A nanobody against cilia- and flagella-associated protein 300

The starting design is a 119-residue nanobody (VHH) directed at cilia- and flagella-associated protein 300, and it has no dependable modelled position on that target. Every structure and every effect described here comes from computation, not measurement.

Target sequence: MAAGGLGDSGGYYFRFLPQKTFQSLSSQDITSRLRQWSMLGRIKAQAFGFDQAFQAYRKDDFVMVLLVEDSEKYEVFGQPDREEFLFCLFKHLCLGGALCQYEDVINPYLETTKLIYKDLVSVRKNPQTKKIQITSFVFKVTAYDSAGMCYPSTKNHEQTFSYFIVDPIKRHLHVLYHCYGVGDMS

Starting design: QVQLQESGGGLVQAGGSLRLSCAASGTTISIYTMGWYRQAPGKQREWVAGITSGGRTHYADFVKGRFTISRDNAKNTVFLQMNSLKPEDTAVYYCNREFPVFDFFDAPWGKGTQVTVSS

Predicted starting complex, target first:
Amino acid sequence: MAAGGLGDSGGYYFRFLPQKTFQSLSSQDITSRLRQWSMLGRIKAQAFGFDQAFQAYRKDDFVMVLLVEDSEKYEVFGQPDREEFLFCLFKHLCLGGALCQYEDVINPYLETTKLIYKDLVSVRKNPQTKKIQITSFVFKVTAYDSAGMCYPSTKNHEQTFSYFIVDPIKRHLHVLYHCYGVGDMS
Amino acid sequence: QVQLQESGGGLVQAGGSLRLSCAASGTTISIYTMGWYRQAPGKQREWVAGITSGGRTHYADFVKGRFTISRDNAKNTVFLQMNSLKPEDTAVYYCNREFPVFDFFDAPWGKGTQVTVSS
Repeated sequence: MAAGGLGDSGGYYFRFLPQKTFQSLSSQDITSRLRQWSMLGRIKAQAFGFDQAFQAYRKDDFVMVLLVEDSEKYEVFGQPDREEFLFCLFKHLCLGGALCQYEDVINPYLETTKLIYKDLVSVRKNPQTKKIQITSFVFKVTAYDSAGMCYPSTKNHEQTFSYFIVDPIKRHLHVLYHCYGVGDMS
Repeated sequence: QVQLQESGGGLVQAGGSLRLSCAASGTTISIYTMGWYRQAPGKQREWVAGITSGGRTHYADFVKGRFTISRDNAKNTVFLQMNSLKPEDTAVYYCNREFPVFDFFDAPWGKGTQVTVSS
């Protein structure tokens, strides 16, 4: 990979989309909650465009290009969490950055979960049924090299996670991640 | 601490050429995909061109054929050769790492280099 083996092999090219913001992660109300939940500065999202059609059976190729300019062998685990992503996100918010449930009631977690989910996941209206359907593919991603876990962090933890949310129509990738135990966060 | 310093901008007449440079410090860029971006007044920053660690290049449609991105890893530097410049190319130009997963949130933008193309 580091030797430029992605040329004519059909590798994906990703470009950072600096104009894309995730309002749920930057609004004053939500950042106040994330601070209280010890997640501010630990949870982040970023958007990328990519240059080829996405096909779910090629997800390993897609993820490998994103993870590595280095040629070390990786094992990549992209678990499809489409039907469970909303619940996984909810659990992550309830656990927070300090593994301590701050809120006495469920509503702040539910509200925040829905807002973040809406920013990350793409939908369209089915022209036949008129129902809203989710068009994004979601993968929880970890990668390992010869020294152990290398993405999303070198330390494994249930609150250290990365999700790739792929919009195959717009050819956009949203990456959501959180890193447990990172130092001074503000 | 990663720092990126853009240079080589200036005032040039339409049809002219400029060569931009981006010197990196605090990191070795040889393993990263690097990109050039630009921002005109009142507009959003937009992607211009990118070059992978292996040297594969990609260009936005509006500059394809006129600009060439290159890198010199020994000098820890990325270049953008800009030919056949048009007034709409007027902007502040920035370089940055595009995407290695391990630290894509940690590379700050430089102050950029102003390119002004007069008609």

Residues are numbered sequentially along each chain, not by an antibody scheme. Each design is compared with its parent, the best design so far.

The first design carries I31->Y in CDR1 and I51->F in CDR2. With these mutations, the binder is predicted to bind the target less tightly. Both replace a branched aliphatic side chain with a larger aromatic ring. Neither parent nor variant settles on the target, so there are no contacts to explain the difference. The starting design remains the parent.

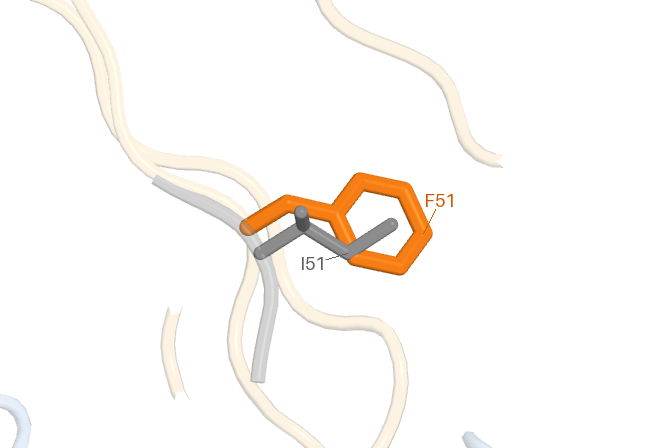
The binder's I51->F, with the old side chain gray and the new one orange; target residues, blue in close-ups, are too distant to appear here. Dashes in these pictures mark polar contacts in a single prediction; the text goes by what most predictions agree on, which may be fewer bonds.

Predicted affinity after E98->Q and F104->P, both in CDR3, stands above that of the parent. The binder now takes a defined position. Its Q98 hydrogen-bonds to target Y13 and the backbone of target F14, and rests against target R15. Its P104 makes a backbone hydrogen bond to target K44 and lies against the target's strand residues K44, Q46 and Y177. Glutamine can donate hydrogen bonds where glutamate cannot, and proline may stiffen the loop, but their contributions cannot be separated. Both mutations are carried forward.

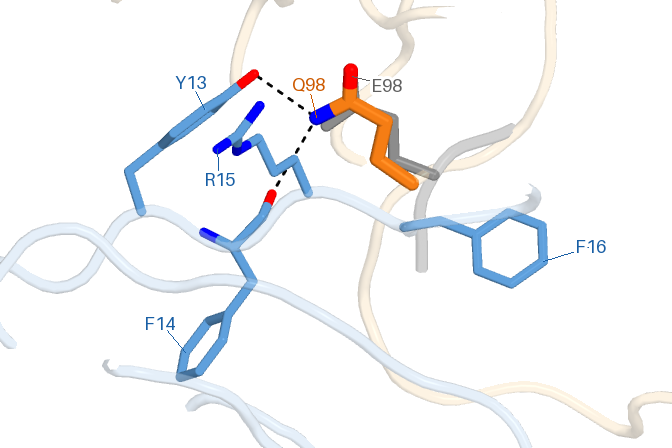
The binder's E98->Q beside target Y13, F14, R15 and F16.

After I31->V and S53->R, the binder is expected to hold on to the target far more loosely than the parent does. In the parent, I31 in CDR1 only grazes target G5 and E69, and S53 in CDR2 grazes target D8. The variant cannot be placed reliably, and such light contacts do not explain so large a loss. The parent stays.

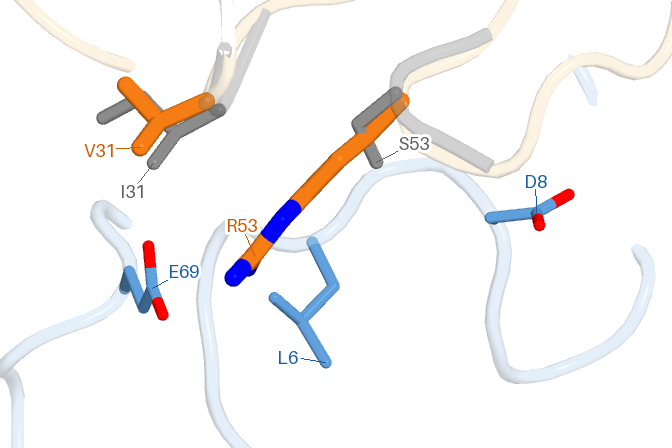
S53->R and I31->V overlaid on the parent's pose, with target L6, D8 and E69.

With Q98->Y and P100->Y in CDR3, the binder is predicted to bind much less tightly. The parent's Q98 hydrogen-bonds to target Y13 and F14, and its P100 sits against target L67. The variant has no settled position. Two bulky rings may fit poorly here, and the loop also gives up an amide and a backbone constraint. Neither mutation is kept.

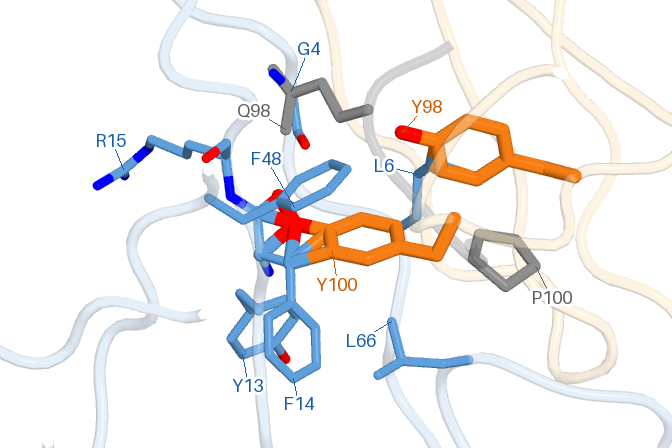
P100->Y and Q98->Y near target Y13, F14, R15, F48 and L66.

Computed affinity after Y32->R in CDR1 and S53->R in CDR2 stands far below that of the parent. The parent's Y32 makes no consistent contact, and its S53 only brushes target D8. Adding two long, positive side chains leaves the binder's placement uncertain, for reasons the old contacts do not reveal. The parent is unchanged.

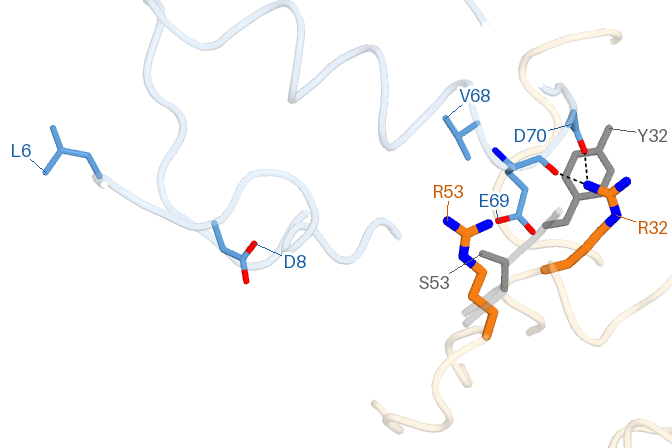
S53->R and Y32->R with target L6, D8, V68, E69 and D70.

After H58->D in CDR2 and F99->M in CDR3, the modelled binder holds on more loosely than the parent does. The parent's H58 leans on target Y13, while its F99 lies among target G7, F14, V65 and L66. No clear binding arrangement emerges for the variant. Aspartate may be a poor partner for the tyrosine ring, or flexible methionine may fill the hydrophobic site less well. Both mutations are dropped.

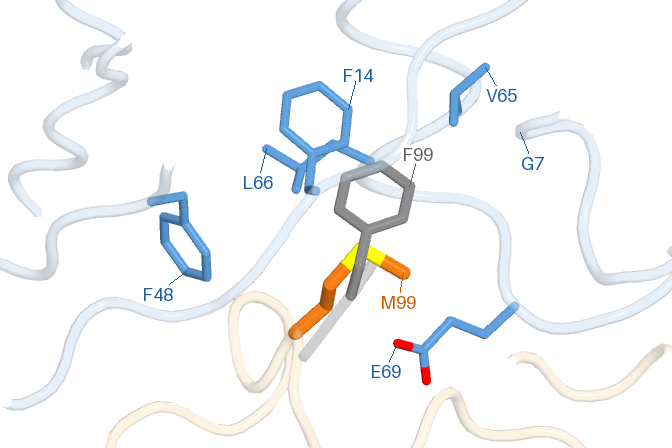
F99->M among target G7, F14, F48, V65, L66 and E69.

With H58->F and Q98->V, predicted binding is much weaker. Both original residues contact target Y13, and the variant loses the parent's defined position. Valine cannot make the side-chain hydrogen bonds of the binder's Q98. This fits the earlier loss with tyrosine there, although each came with a second mutation. The parent stands.

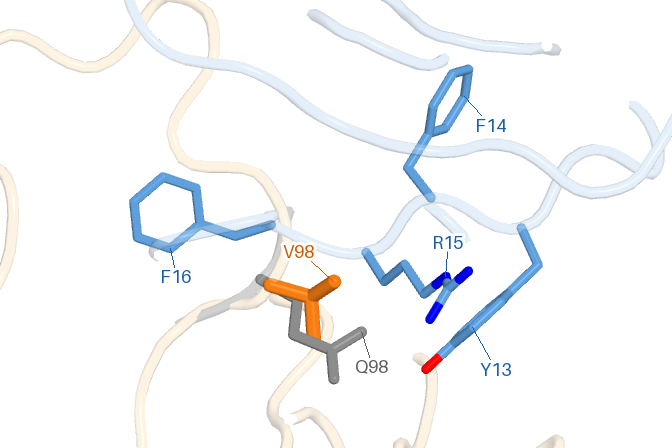
Q98->V overlaid on the parent's pose, beside target Y13, F14, R15 and F16.

Expected affinity after S53->R, V101->I and F102->V falls below that of the parent. The parent's V101, in CDR3, shares a backbone hydrogen bond with target L66 and nestles among target L66, Y151, F164 and V175. Its S53 and F102 only skim target D8 and Q46, respectively. Isoleucine might crowd the hydrophobic site, but the variant's placement is too uncertain to tell. None of these is kept.

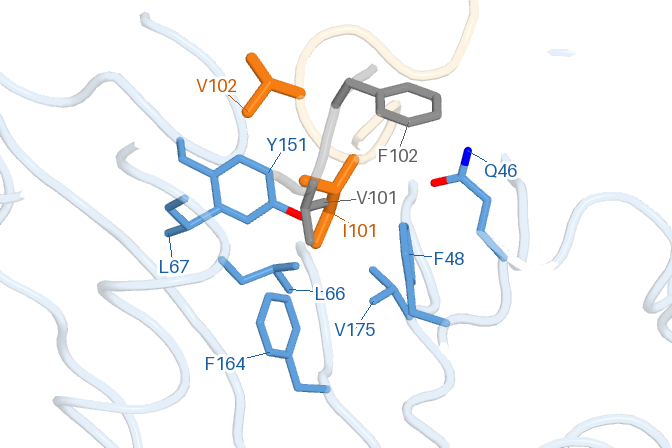
V101->I and F102->V near target Q46, L66, Y151, F164 and V175.

After S53->M and G54->Y in CDR2, the binder is predicted to hold on far more loosely than the parent does. Both small residues sit at the fringe of the parent's interface, just reaching target D8. The variant finds no dependable position. Added bulk, or the loss of glycine's backbone freedom, may disturb the loop. The parent stays.

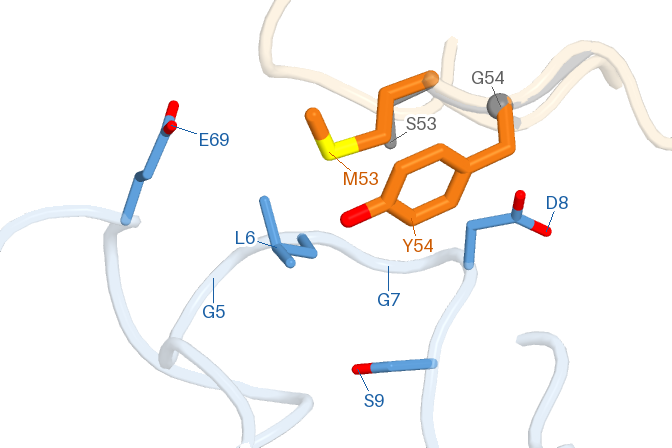
G54->Y and S53->M overlaid on the parent's pose, with target G5 through S9 and E69.

With Y32->R, S53->R and F99->I, the binder is predicted to bind the target much more tightly. It shifts on the target and engages the acidic stretch around target D70. Where Y32 had no consistent partner, the binder's R32 forms salt bridges with target D70 and E72 and hydrogen-bonds to the D70 backbone. Where S53 brushed target D8, the binder's R53 hydrogen-bonds to the backbones of target V68, S71 and K73, lies against target Y74, and bonds through its own backbone to target E69. The binder's I99 keeps target F14 and L66 as neighbors but trades target G7 and V65 for E69 and D70.

Unmutated residues change partners too. Binder T33 leaves target Y13 to hydrogen-bond with target E69, and binder R97 gains a salt bridge to target D70. Binder T52 loses its hydrogen bond to target D8, and binder V101 leaves target Y151.

The same two arginines without F99->I gave a large predicted loss on this parent, so isoleucine makes the difference in their presence. Plausibly, its smaller side chain permits the shift that brings them to their partners. Its effect alone is untested. This design becomes the parent.

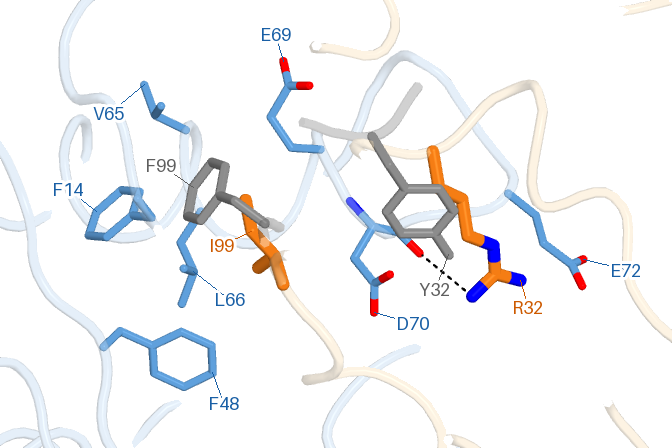
F99->I and Y32->R with target F14, L66, E69, D70 and E72.

Computed affinity after I99->Y, V101->M and P104->V stands far below that of the new parent. There, I99 and V101 meet a hydrophobic patch formed by target F14, F48 and L66, while P104 touches target Y177 and hydrogen-bonds through its backbone to target K44. The variant has no clear placement. A ring at binder position 99 may obstruct the shifted arrangement, though the longer methionine or the missing proline could also matter. All three are dropped.

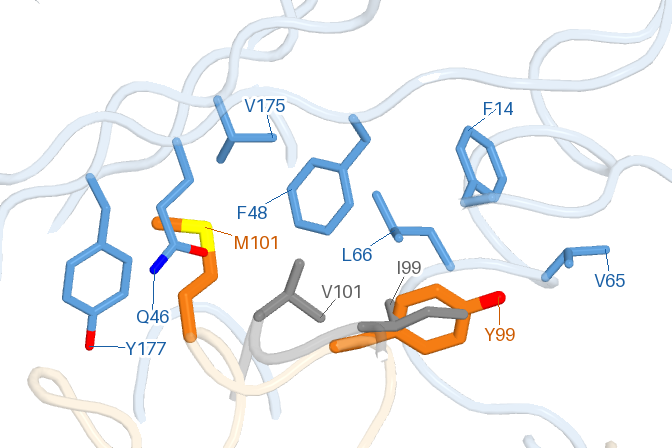
V101->M and I99->Y among target F14, F48, V65, L66 and V175.

After T52->N, R53->Q and F102->S, the binder is expected to hold on more loosely than the parent does. It keeps a defined position, with a thinner interface. Binder T52 rested on target Y13, whereas N52 only grazes target E69. Binder Q53 retains hydrogen bonds to the backbones of target V68 and S71 but loses target E69, K73 and Y74. Binder F102 lay against target L67, D70, S71, C150 and Y151, whereas S102 merely skims target D70, S71 and Y151. Elsewhere, binder R32 loses its salt bridge to target E72, and binder V101 moves from target F48 toward F164 and V175. Arginine's reach and phenylalanine's broad surface are probably both missed. The parent is retained.

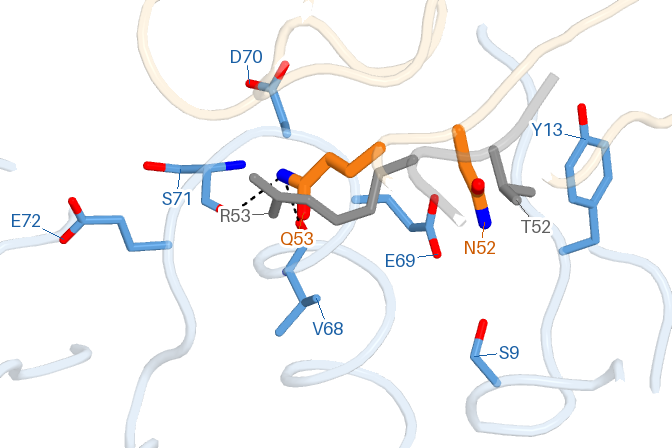
R53->Q and T52->N near target Y13 and V68 through E72.

With T52->S, R53->L and P100->S, the modelled binder binds much less tightly. Leucine cannot reproduce the hydrogen bonds from the binder's R53 side chain to the target backbone. The parent's P100 sits against target F16 and F48, with a backbone hydrogen bond to target Q46, and its T52 meets target Y13. Serine offers less nonpolar surface at both sites. Any of these changes could explain why the variant does not settle, and none is kept.

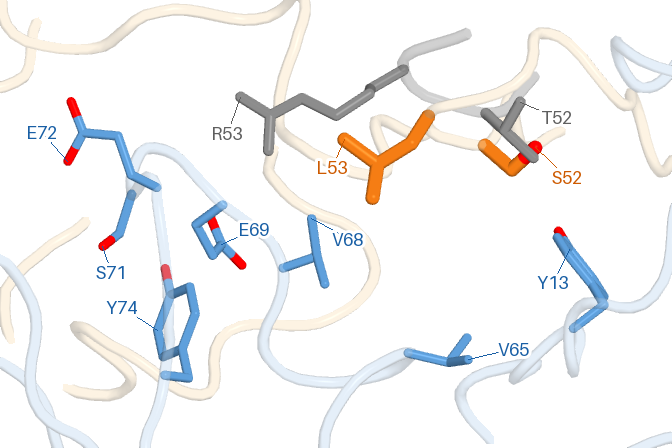
R53->L and T52->S with target Y13, V68, E69, S71 and Y74.

Predicted affinity after R53->Y, I99->L and P104->Q lies far below that of the parent. The variant's position is unresolved. Tyrosine lacks arginine's array of donors for the target backbone, leucine presents a different shape to target F14 and L66, and glutamine frees the loop beside target K44 and Y177. With all three changed, leucine cannot be judged by itself. The parent stays.

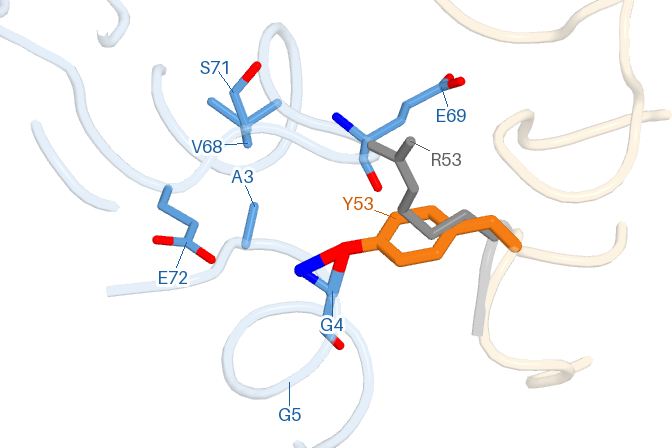
R53->Y near target A3 through G5, V68, E69, S71 and E72.

After R97->N, P104->V and F105->V, all in CDR3, the binder is computed to hold on far more loosely than the parent does. The parent's R97 pairs with target D70, its F105 covers target G41 through K44 and Y177, and its P104 also meets target K44 and Y177. The variant cannot be positioned with confidence. Losing a charge at one site and ring contacts at the other is a likely cause. The mutations are discarded.

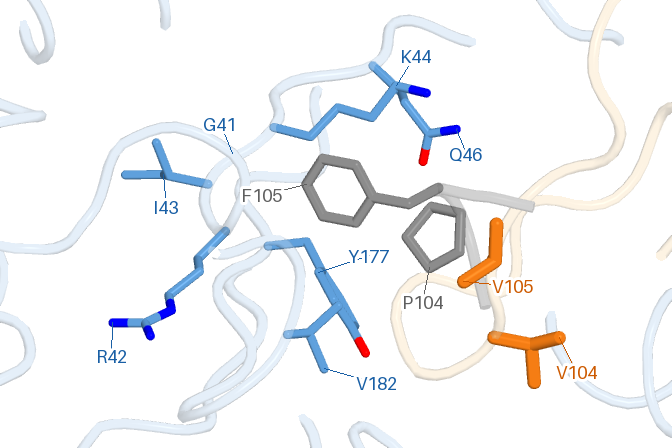
F105->V and P104->V overlaid on the parent's pose, with target G41 through K44, Q46 and Y177.

With H58->K, F102->L and F105->Y, the binder is predicted to bind much less tightly. The mutations alter three rings in the parent's interface: H58 against target Y13, F102 against target L67 and Y151, and F105 against target I43 and Y177. No reliable arrangement remains. Lysine and leucine lack flat faces, and tyrosine's hydroxyl may be hard to accommodate, but no single cause can be picked out. The parent is unchanged.

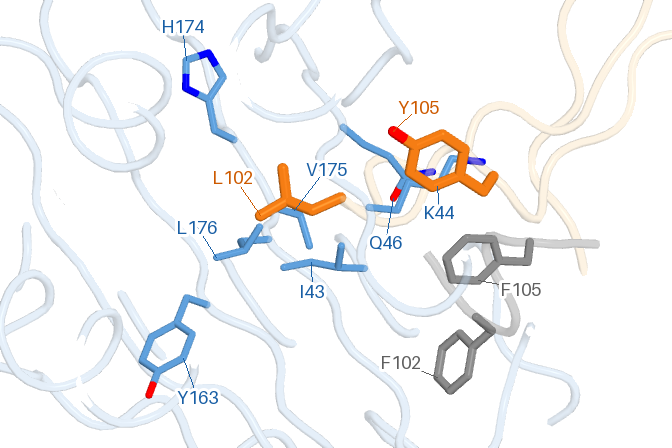
F102->L and F105->Y overlaid on the parent's pose, with target I43, K44, Q46, Y163 and V175.

Expected affinity after R32->Y, P100->D and F102->Y stands far below that of the parent. The variant has no settled position. Restoring tyrosine at binder position 32 removes the charge that paired with target D70 and E72. Aspartate puts a negative charge where proline met target F16 and F48, and binder Y102 adds a hydroxyl to a closely surrounded ring. Each could contribute, and none is kept.

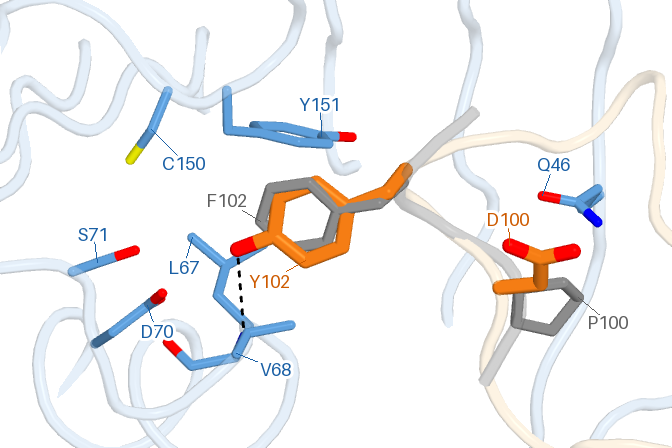
F102->Y and P100->D near target Q46, L67, D70, S71, C150 and Y151.

The best design overall carries Y32->R, S53->R, E98->Q, F99->I and F104->P. Its interface is modelled with confidence, and its predicted affinity is far above that of the starting design.

Final design: QVQLQESGGGLVQAGGSLRLSCAASGTTISIRTMGWYRQAPGKQREWVAGITRGGRTHYADFVKGRFTISRDNAKNTVFLQMNSLKPEDTAVYYCNRQIPVFDPFDAPWGKGTQVTVSS

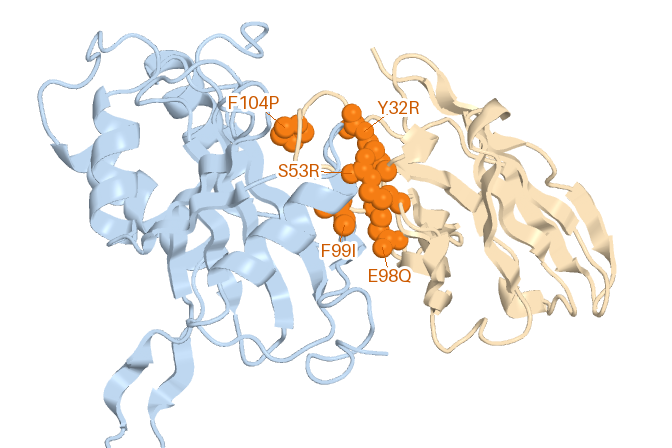
The final complex, with the target pale blue, the binder pale orange and the side chains that differ from the start as orange spheres.

The predictions favor a binder that meets the target's acidic stretch, E69 to E72, with positive charge and hydrogen bonds. Binder R32 and R97 supply the salt bridges, T33 bonds to target E69, and R53 reaches the target backbone near the end of the helix. The arginines at 32 and 53 are favored only together with I99, so added charge seems to pay only when the neighboring hydrophobic fit allows it.

Along target Y13 to P18, the predictions favor a neutral amide at binder position 98, supported by H58 and the framework rings Y37, W47 and W109. In the middle of CDR3 they favor compact nonpolar residues, I99, P100 and V101, against target F14, F16, F48 and L66. Beyond these come binder F102 against target L67 and Y151, and binder P104 and F105 against target K44 and Y177.

The predictions disfavor designs that enlarge binder positions 98 to 101, put polar residues in place of the prolines, remove the interface arginines or alter the two phenylalanines, even conservatively. Because every design combines mutations, these warnings are firmer for the combinations than for any single substitution.